# Reading an antibody interface with a HicA toxin

The target is a bacterial HicA family toxin from a type II toxin-antitoxin system: MKRKDLIRELEQMGCILIRHGARHDWYQNPKTKVSQPVPRHGEIKETLARHIIKTLKGENPRGGSNVNEAGDEPR

The starting binder is an antibody Fv: VH: QITLKESGPTLVKPTQTLTLTCTVSGFSLTDYDVNWIRQPPGKALEWLGVIFIKGNEVYNAAFMSRLTITKDNSKNQVVLTMNNMDPVDTATYYCARPLTEEEVMLFGYWGQGTLVTVSS VL: DIQMTQSPSSLSASVGDRVTITCKASQDIDDALAWYQQKPGKAPKLLIYDASTRATGVPDRFSGSGYGTDFTFTISSLQPEDIATYFCQQYQLLPATFGQGTKLEIK

Co-folded model of the target and the binder:
Amino acid sequence: MKRKDLIRELEQMGCILIRHGARHDWYQNPKTKVSQPVPRHGEIKETLARHIIKTLKGENPRGGSNVNEAGDEPR
Amino acid sequence: QITLKESGPTLVKPTQTLTLTCTVSGFSLTDYDVNWIRQPPGKALEWLGVIFIKGNEVYNAAFMSRLTITKDNSKNQVVLTMNNMDPVDTATYYCARPLTEEEVMLFGYWGQGTLVTVSS
Amino acid sequence: DIQMTQSPSSLSASVGDRVTITCKASQDIDDALAWYQQKPGKAPKLLIYDASTRATGVPDRFSGSGYGTDFTFTISSLQPEDIATYFCQQYQLLPATFGQGTKLEIK
């Protein structure tokens, strides 16, 4: 899966970028507070991409803190 | 010289809240994320969570309901609060800094650790 | 969570021996794997990251290899100061997870 397509899918689910890292960009679902790092590679292995999507997709869980929903803008 | 040092109580009763302070030196909390990791006696290390340079947090889902990590950049302090302590939470608690500014969970620098015992 | 399975759990070897420790991830983590050394009563020390890169100041007798799920840590010629417990850690996915460690002793 192309990384840009994975990011697009995460953003369509409402996930936000919360940290730029060396190897990973960190995304969070603000409804569940569940987070996952996304590798910076142009191509993401399908098993890894599916795991990230599944983890961040979540159901309507409660809990966790959300201290910065307005983090860095994507553009 | 980069240092991290954990401080707080070494004995906590079940149901009480643990508060640990990580005091850092040789780097700025505006430049590096700080993680908390624990090691139960004779067991594997467990990652608890991280506070990012901008002050937002990410927690291990297993601990998310009872963990809070905060920091004060001007005091060089990162604070772990863990509610409803249980004897299974007995562990050595570490704060750790990543190897570089851009790394998050690659732990290049560790505090000495503090053993917290949870018992009646 | 990604499970990290180390083997062996303990190991006894002589000075000068080649020591090999393995770490298996329950799913593909690419090369996002680190090795740490921990001496009794001390914090872990980072030795190897990105599966095969030595951290600064780490002797060249320490090496790592692997990609995907199977990883190997090697001490080419064991020294007396290498008595410690060794851990692997993955950092590809949350939560970061660690192996249970391999206790290395000199016989």

The site centers on target strands carrying I18, R19, W26 and S35 through P37. Around them lie loop residues A22, R23 and K45, and a helix bearing L48, H51 and I52. Binder residues are marked VH or VL and numbered sequentially along each chain; unmarked residues are the target's.

Every structure and binding verdict here comes from computation, not experiment. Each variant is compared with the template, the best design so far.

## 1. VL L93I

Problem: VL L93 in CDR-L3 rests against L48, H51 and I52. What does its isomer, isoleucine, do here?

Solution: Predicted affinity is about the same, and the template stays. Isoleucine keeps L48 and H51 but misses I52, while VL L94 stops packing against Q36. The remaining hydrophobic contact apparently suffices.

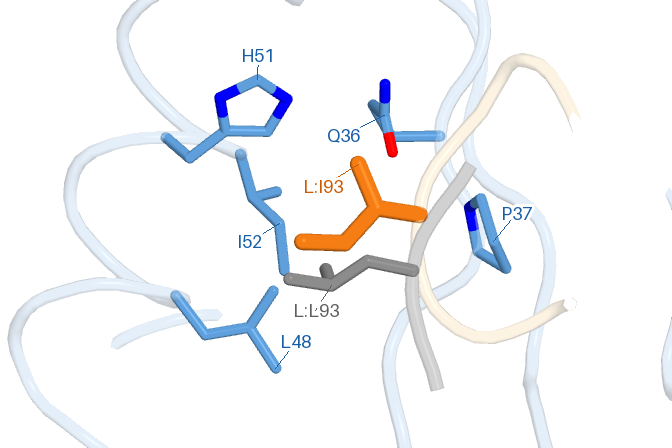
VL L93I, with the old side chain gray, the new one orange, and target residues including L48, H51 and I52 blue. The close-ups each come from a single predicted structure, whose polar contacts are dashed; the text follows the consensus of the predictions, so the two can differ.

## 2. VL D31R

Problem: VL D31 in CDR-L1 forms a salt bridge with R23. What happens when its charge is reversed?

Solution: The score hardly moves, so the template stands. Arginine finds no lasting partner, and the VL D30 bridge to K45 also disappears. The contacts do not explain this tolerance.

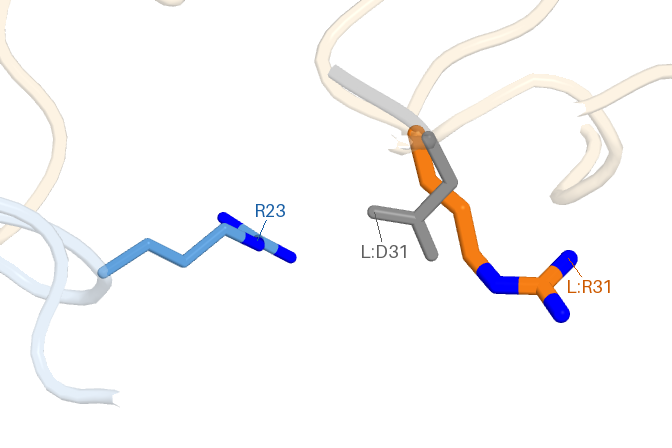
VL D31R beside target R23.

## 3. VH K54Y and VH E103K

Problem: VH K54 in CDR-H2 has no stable target contact, while VH E103 in CDR-H3 touches A22. How do tyrosine and lysine fare?

Solution: The pair is predicted to weaken binding and is dropped. No reliable pose emerges. Lysine may be repelled by this basic site, but neither mutation is tested alone.

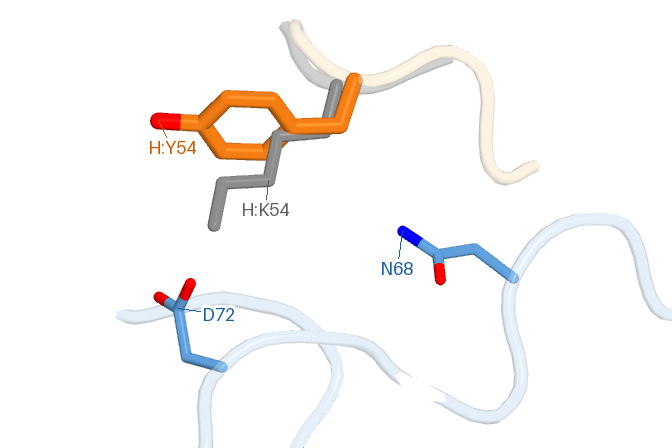
VH K54Y laid onto the template's pose, with target N68 and D72.

## 4. VL D28E

Problem: VL D28 in CDR-L1 lies against K45 and forms a salt bridge with it. Does a longer acid matter?

Solution: The calculation is indifferent, and aspartate stays. Glutamate preserves both interactions, and VL Q27 gains a hydrogen bond to H51. Flexible K45 can probably accommodate either length.

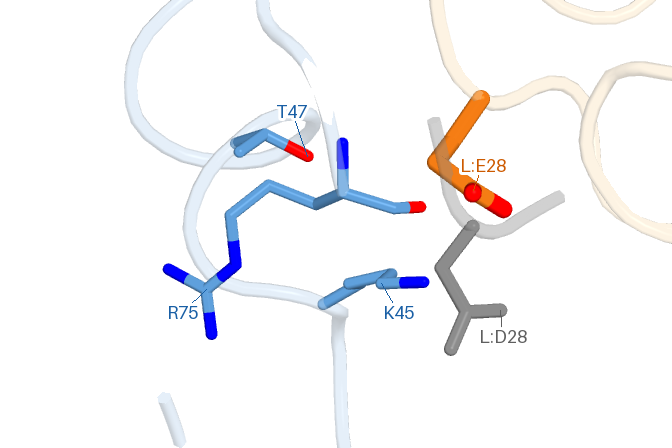
VL D28E with target K45, T47 and R75.

## 5. VH N56M and VH E102G

Problem: VH N56 in CDR-H2 grazes I18. VH E102 in CDR-H3 packs against A22, and their backbones share a hydrogen bond. What do methionine and glycine change?

Solution: Predicted affinity is higher, and this variant becomes the template. Methionine packs against I18, while glycine retains the backbone bond. VL Q27 engages H51, and VH E101 loses its hydrogen bond to R19. Covering hydrophobic I18 plausibly helps, though the two mutations cannot be separated.

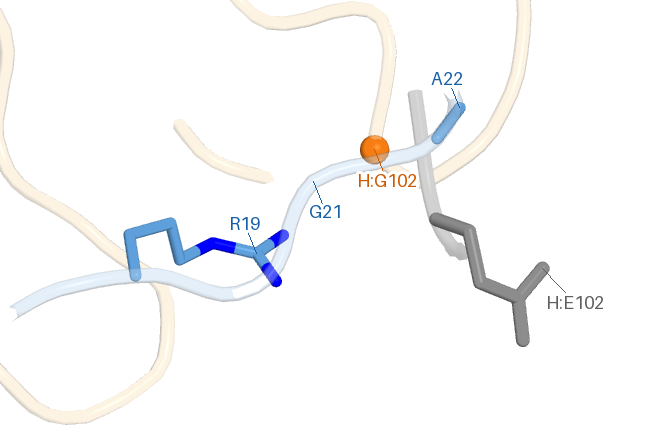
VH E102G with target R19, G21 and A22.

## 6. VL A32N

Problem: VL A32 in CDR-L1 makes no consistent target contact. What does a polar amide do here?

Solution: The variant scores level with the template and is not kept. Asparagine hydrogen-bonds to R23, perhaps only repaying the cost of displacing water.

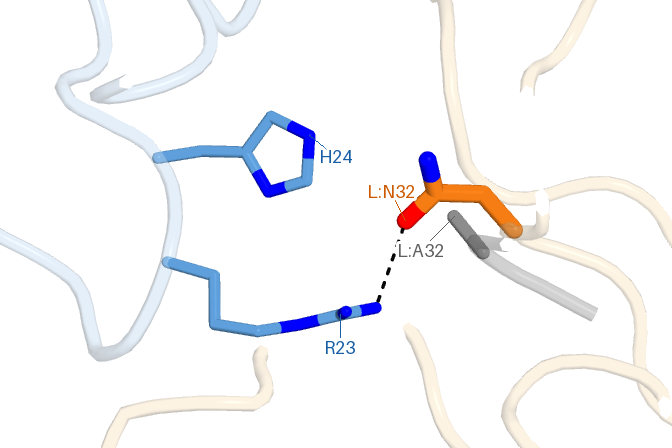
VL A32N near target R23 and H24.

## 7. VH F52L and VH V104G

Problem: VH F52 in CDR-H2 contacts I18, R19 and W26, and VH V104 in CDR-H3 also meets W26. What if both shrink?

Solution: Predicted binding is essentially unchanged, as is the template. Leucine keeps I18 and R19, while glycine only brushes R19 and W26. VH V50 reaches W26 and VH E101 bonds to R19, but other packing on R19, A22 and K33 goes. Gains and losses may cancel.

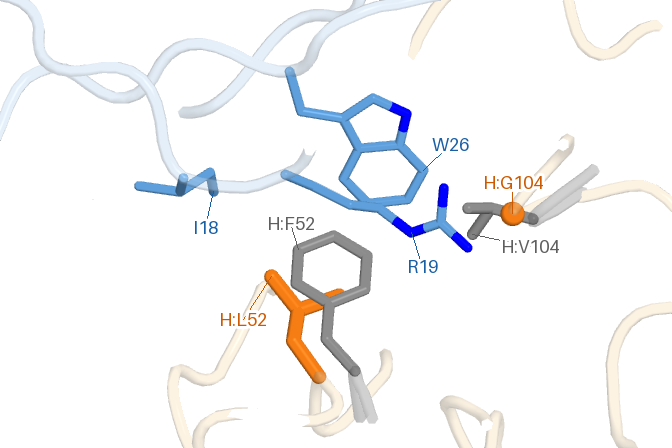
VH F52L and VH V104G with target I18, R19 and W26.

## 8. VH F52Q and VL D28E

Problem: VH F52 sits against I18, R19 and W26, and VL D28 pairs with K45. How do glutamine and glutamate compare?

Solution: The calculation disfavors them, and neither is kept. Glutamine hydrogen-bonds to R19 but leaves I18 and W26, and both VL salt bridges to K45 vanish. Since VL D28E was neutral on the earlier template, lost hydrophobic packing is a reasonable but unproven cause.

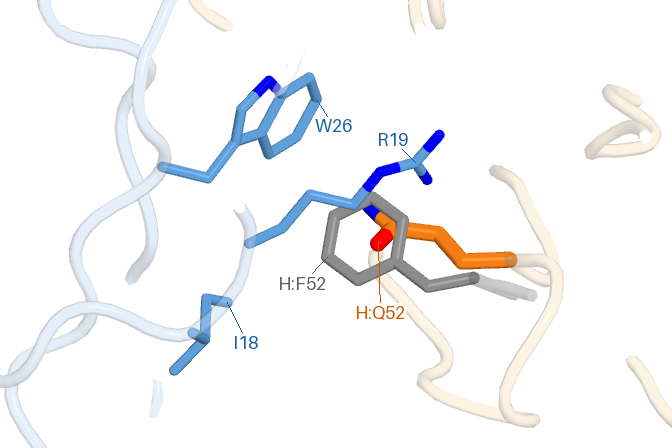
VH F52Q with target I18, R19 and W26.

## 9. VH V104Y

Problem: VH V104 leans on W26. What happens with a large aromatic side chain?

Solution: Predicted affinity is far lower, so valine stays. Tyrosine lies against R23 instead of W26, and VH E103 loses A22. The ring is probably too big for the space beside W26.

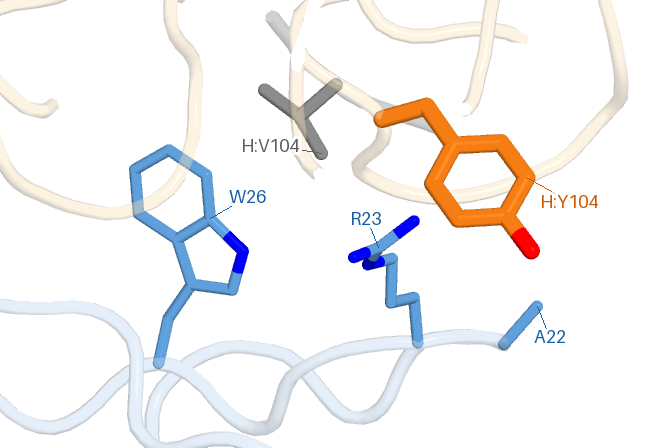
VH V104Y with target A22, R23 and W26.

## 10. VH F52Y

Problem: The VH F52 ring touches I18, R19 and W26. What does adding a hydroxyl do?

Solution: The mutation is computed to be unfavorable and is set aside. Tyrosine keeps the same partners, although framework residue VH M64 loses K33. The contacts explain little; the hydroxyl may be awkward to bury.

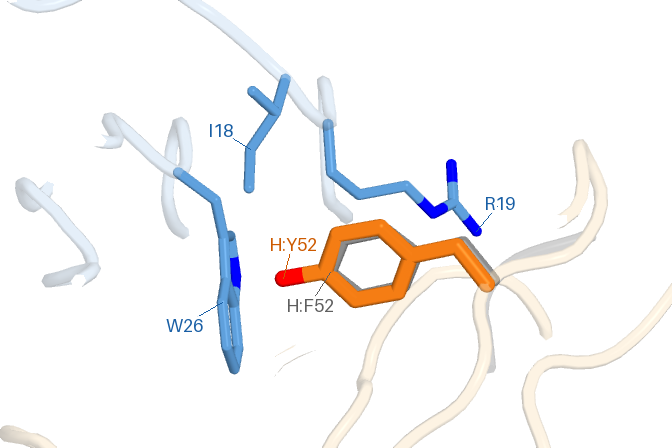
VH F52Y with target I18, R19 and W26.

## 11. VH F52L

Problem: VH F52 spans I18, R19 and W26. How does leucine perform on its own?

Solution: It is superior by the score and enters the template. Leucine holds I18 and R19, while VH V50 picks up W26. A smaller nonpolar side chain seems to fit more comfortably. This also suggests that VH V104G cancelled the benefit in variant 7.

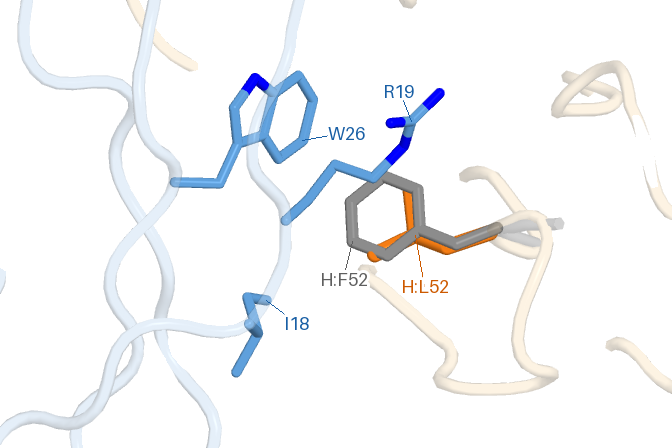
VH F52L with target I18, R19 and W26.

## 12. VH V58K and VL Y91S

Problem: VH V58 in CDR-H2 packs against W26 and S35, while VL Y91 in CDR-L3 skims R23 and H24. What follows from lysine and serine?

Solution: The pair is strongly disfavored by the calculation and is discarded. The complex cannot be placed with confidence. A charge beside W26 or the loss of a supporting aromatic ring could be responsible.

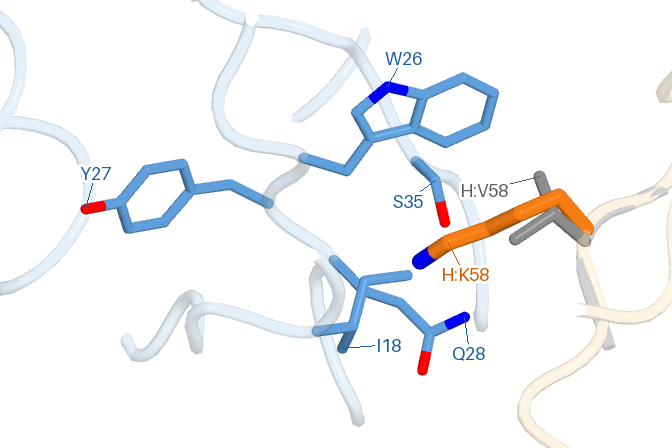
VH V58K laid onto the template's pose, with target residues including W26, Q28 and S35.

## 13. VH M56I and VH M105I

Problem: VH M56 covers I18, and VH M105 in CDR-H3 contacts W26. What if both become isoleucine?

Solution: Together they are predicted to strengthen binding, and both join the template. Each keeps its partner, though VH V50 leaves W26. Isoleucine is less flexible and may lose less freedom on binding, but the individual contributions are unknown.

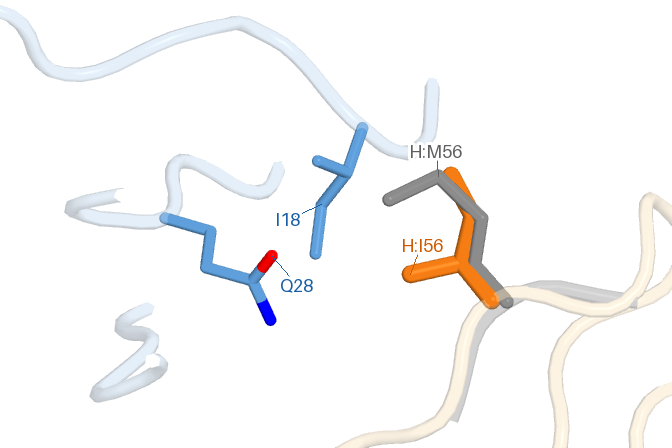
VH M56I with target I18 and Q28.

## 14. VL Q27V and VL L93Q

Problem: VL Q27 in CDR-L1 hydrogen-bonds to H51, and VL L93 touches L48, H51 and I52. What comes of switching the polarity of each?

Solution: The variant is far inferior by the score, and the template holds. Valine has no stable contact, while glutamine keeps L48 and H51 and trades I52 for Q36. Both the missing bond and a polar group against the helix may contribute.

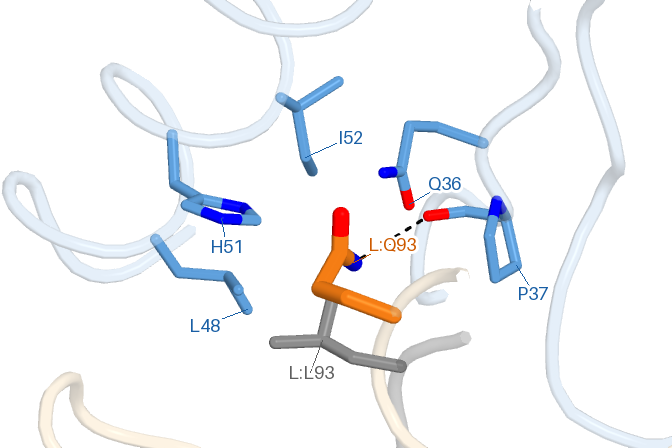
VL L93Q with target Q36, P37, L48, H51 and I52.

## 15. VH L52W and VL L93Y

Problem: VH L52 meets I18 and R19, and VL L93 meets L48, H51 and I52. How do aromatics fare in their place?

Solution: They are predicted to weaken binding sharply, so both leucines remain. The model yields no trustworthy pose. Crowding at either position is plausible.

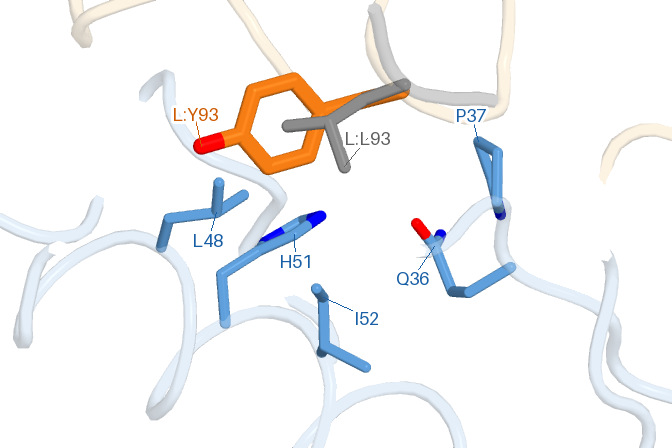
VL L93Y with target Q36, P37, L48, H51 and I52.

## 16. VH I53T and VL L94A

Problem: VH I53 in CDR-H2 rests on R19. VL L94 in CDR-L3 contacts W26 and S35 through P37, with a backbone hydrogen bond to Q36. What does trimming both do?

Solution: Predicted affinity is comparable, and the template is retained. Threonine scarcely reaches R19, while alanine keeps W26 and the Q36 bond. That bond needs no long side chain, and new contacts from VH E101 to R19 and VL D50 to R23 may offset the lost packing.

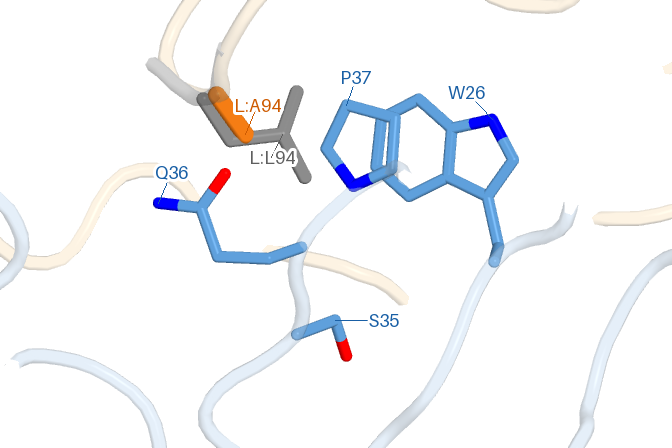
VL L94A with target W26, S35, Q36 and P37.

## 17. VH D33A and VL Q27V

Problem: VH D33 in CDR-H1 forms a salt bridge with R19, and VL Q27 bonds to H51. What if both turn nonpolar?

Solution: The change is computed to be highly unfavorable and is rejected. Both contacts disappear, and the binder adopts a different pose. These polar links may help orient it, though their effects are not separated.

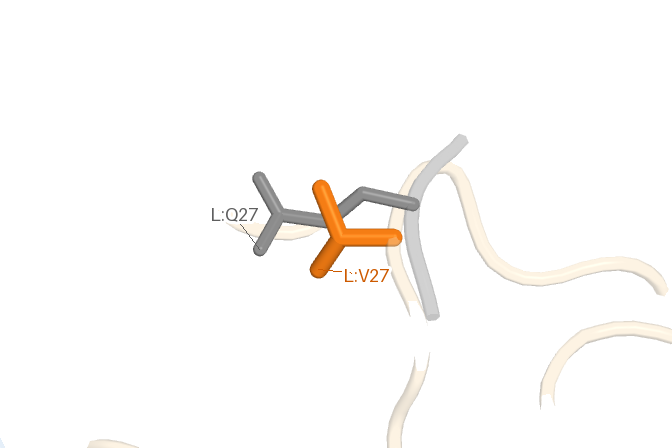
VL Q27V, with the old binder laid onto the new pose and no target residue near enough to draw.

## 18. VH I56L and VH V104G

Problem: VH I56 lies against I18, and VH V104 against W26. How do leucine and glycine compare?

Solution: Predicted affinity is much lower, leaving the template in place. Leucine still touches I18, but glycine only skims R19 and W26. VH L52 loses I18 and VH I53 loses R19. New contacts to W26, R19 and R23 apparently cannot compensate for the looser packing.

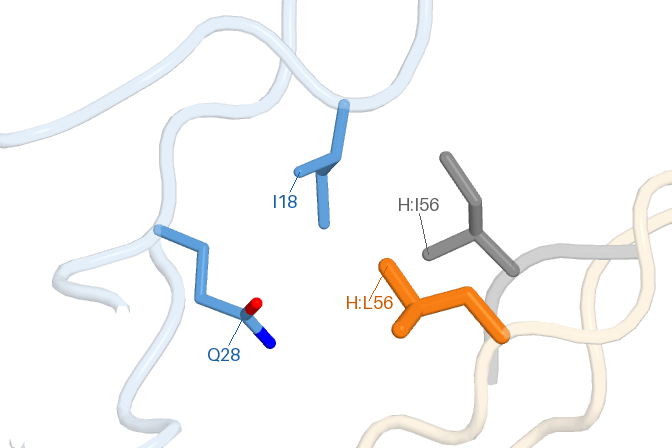
VH I56L with target I18 and Q28.

## What this target wants

Variant 13 is the best overall, with a confidently modelled interface and far higher predicted affinity than the start. It carries VH F52L, VH N56I, VH E102G and VH M105I: VH: QITLKESGPTLVKPTQTLTLTCTVSGFSLTDYDVNWIRQPPGKALEWLGVILIKGIEVYNAAFMSRLTITKDNSKNQVVLTMNNMDPVDTATYYCARPLTEGEVILFGYWGQGTLVTVSS VL: DIQMTQSPSSLSASVGDRVTITCKASQDIDDALAWYQQKPGKAPKLLIYDASTRATGVPDRFSGSGYGTDFTFTISSLQPEDIATYFCQQYQLLPATFGQGTKLEIK

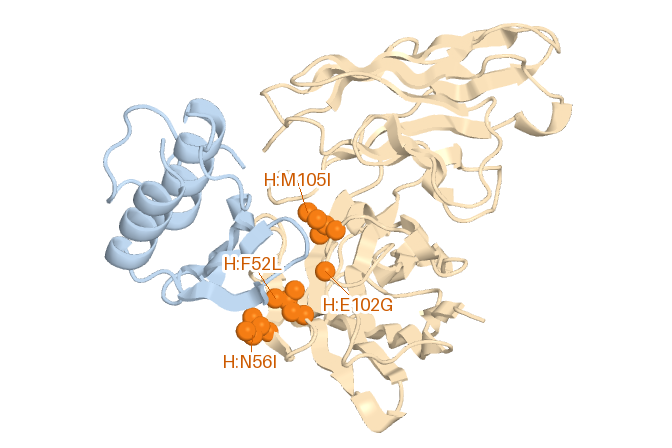
The final complex, with the target pale blue, the binder pale orange and side chains that differ from the start as orange spheres.

The predictions favor compact aliphatic side chains around I18 and W26: VH L52, VH I56, VH V58, VH V104 and VH I105. Single mutations support VH L52 and VH V104, while the others rest on paired changes. Against the target helix, VL position 93 suits leucine or isoleucine.

Around that core, the favored design pairs VH D33 with R19 and VL Q27 with H51. Backbone bonds from VH position 102 to A22 and VL position 94 to Q36 survive with small side chains. VL acids face R23 and K45, though this edge tolerates some change.

The calculation argues against tyrosine at VH position 52 or 104, and probably against glycine at the latter. With less certainty, it discourages glutamine or tryptophan at VH position 52, lysine at VH position 58 or 103, glutamine or tyrosine at VL position 93, and removing the polar partners of R19 and H51.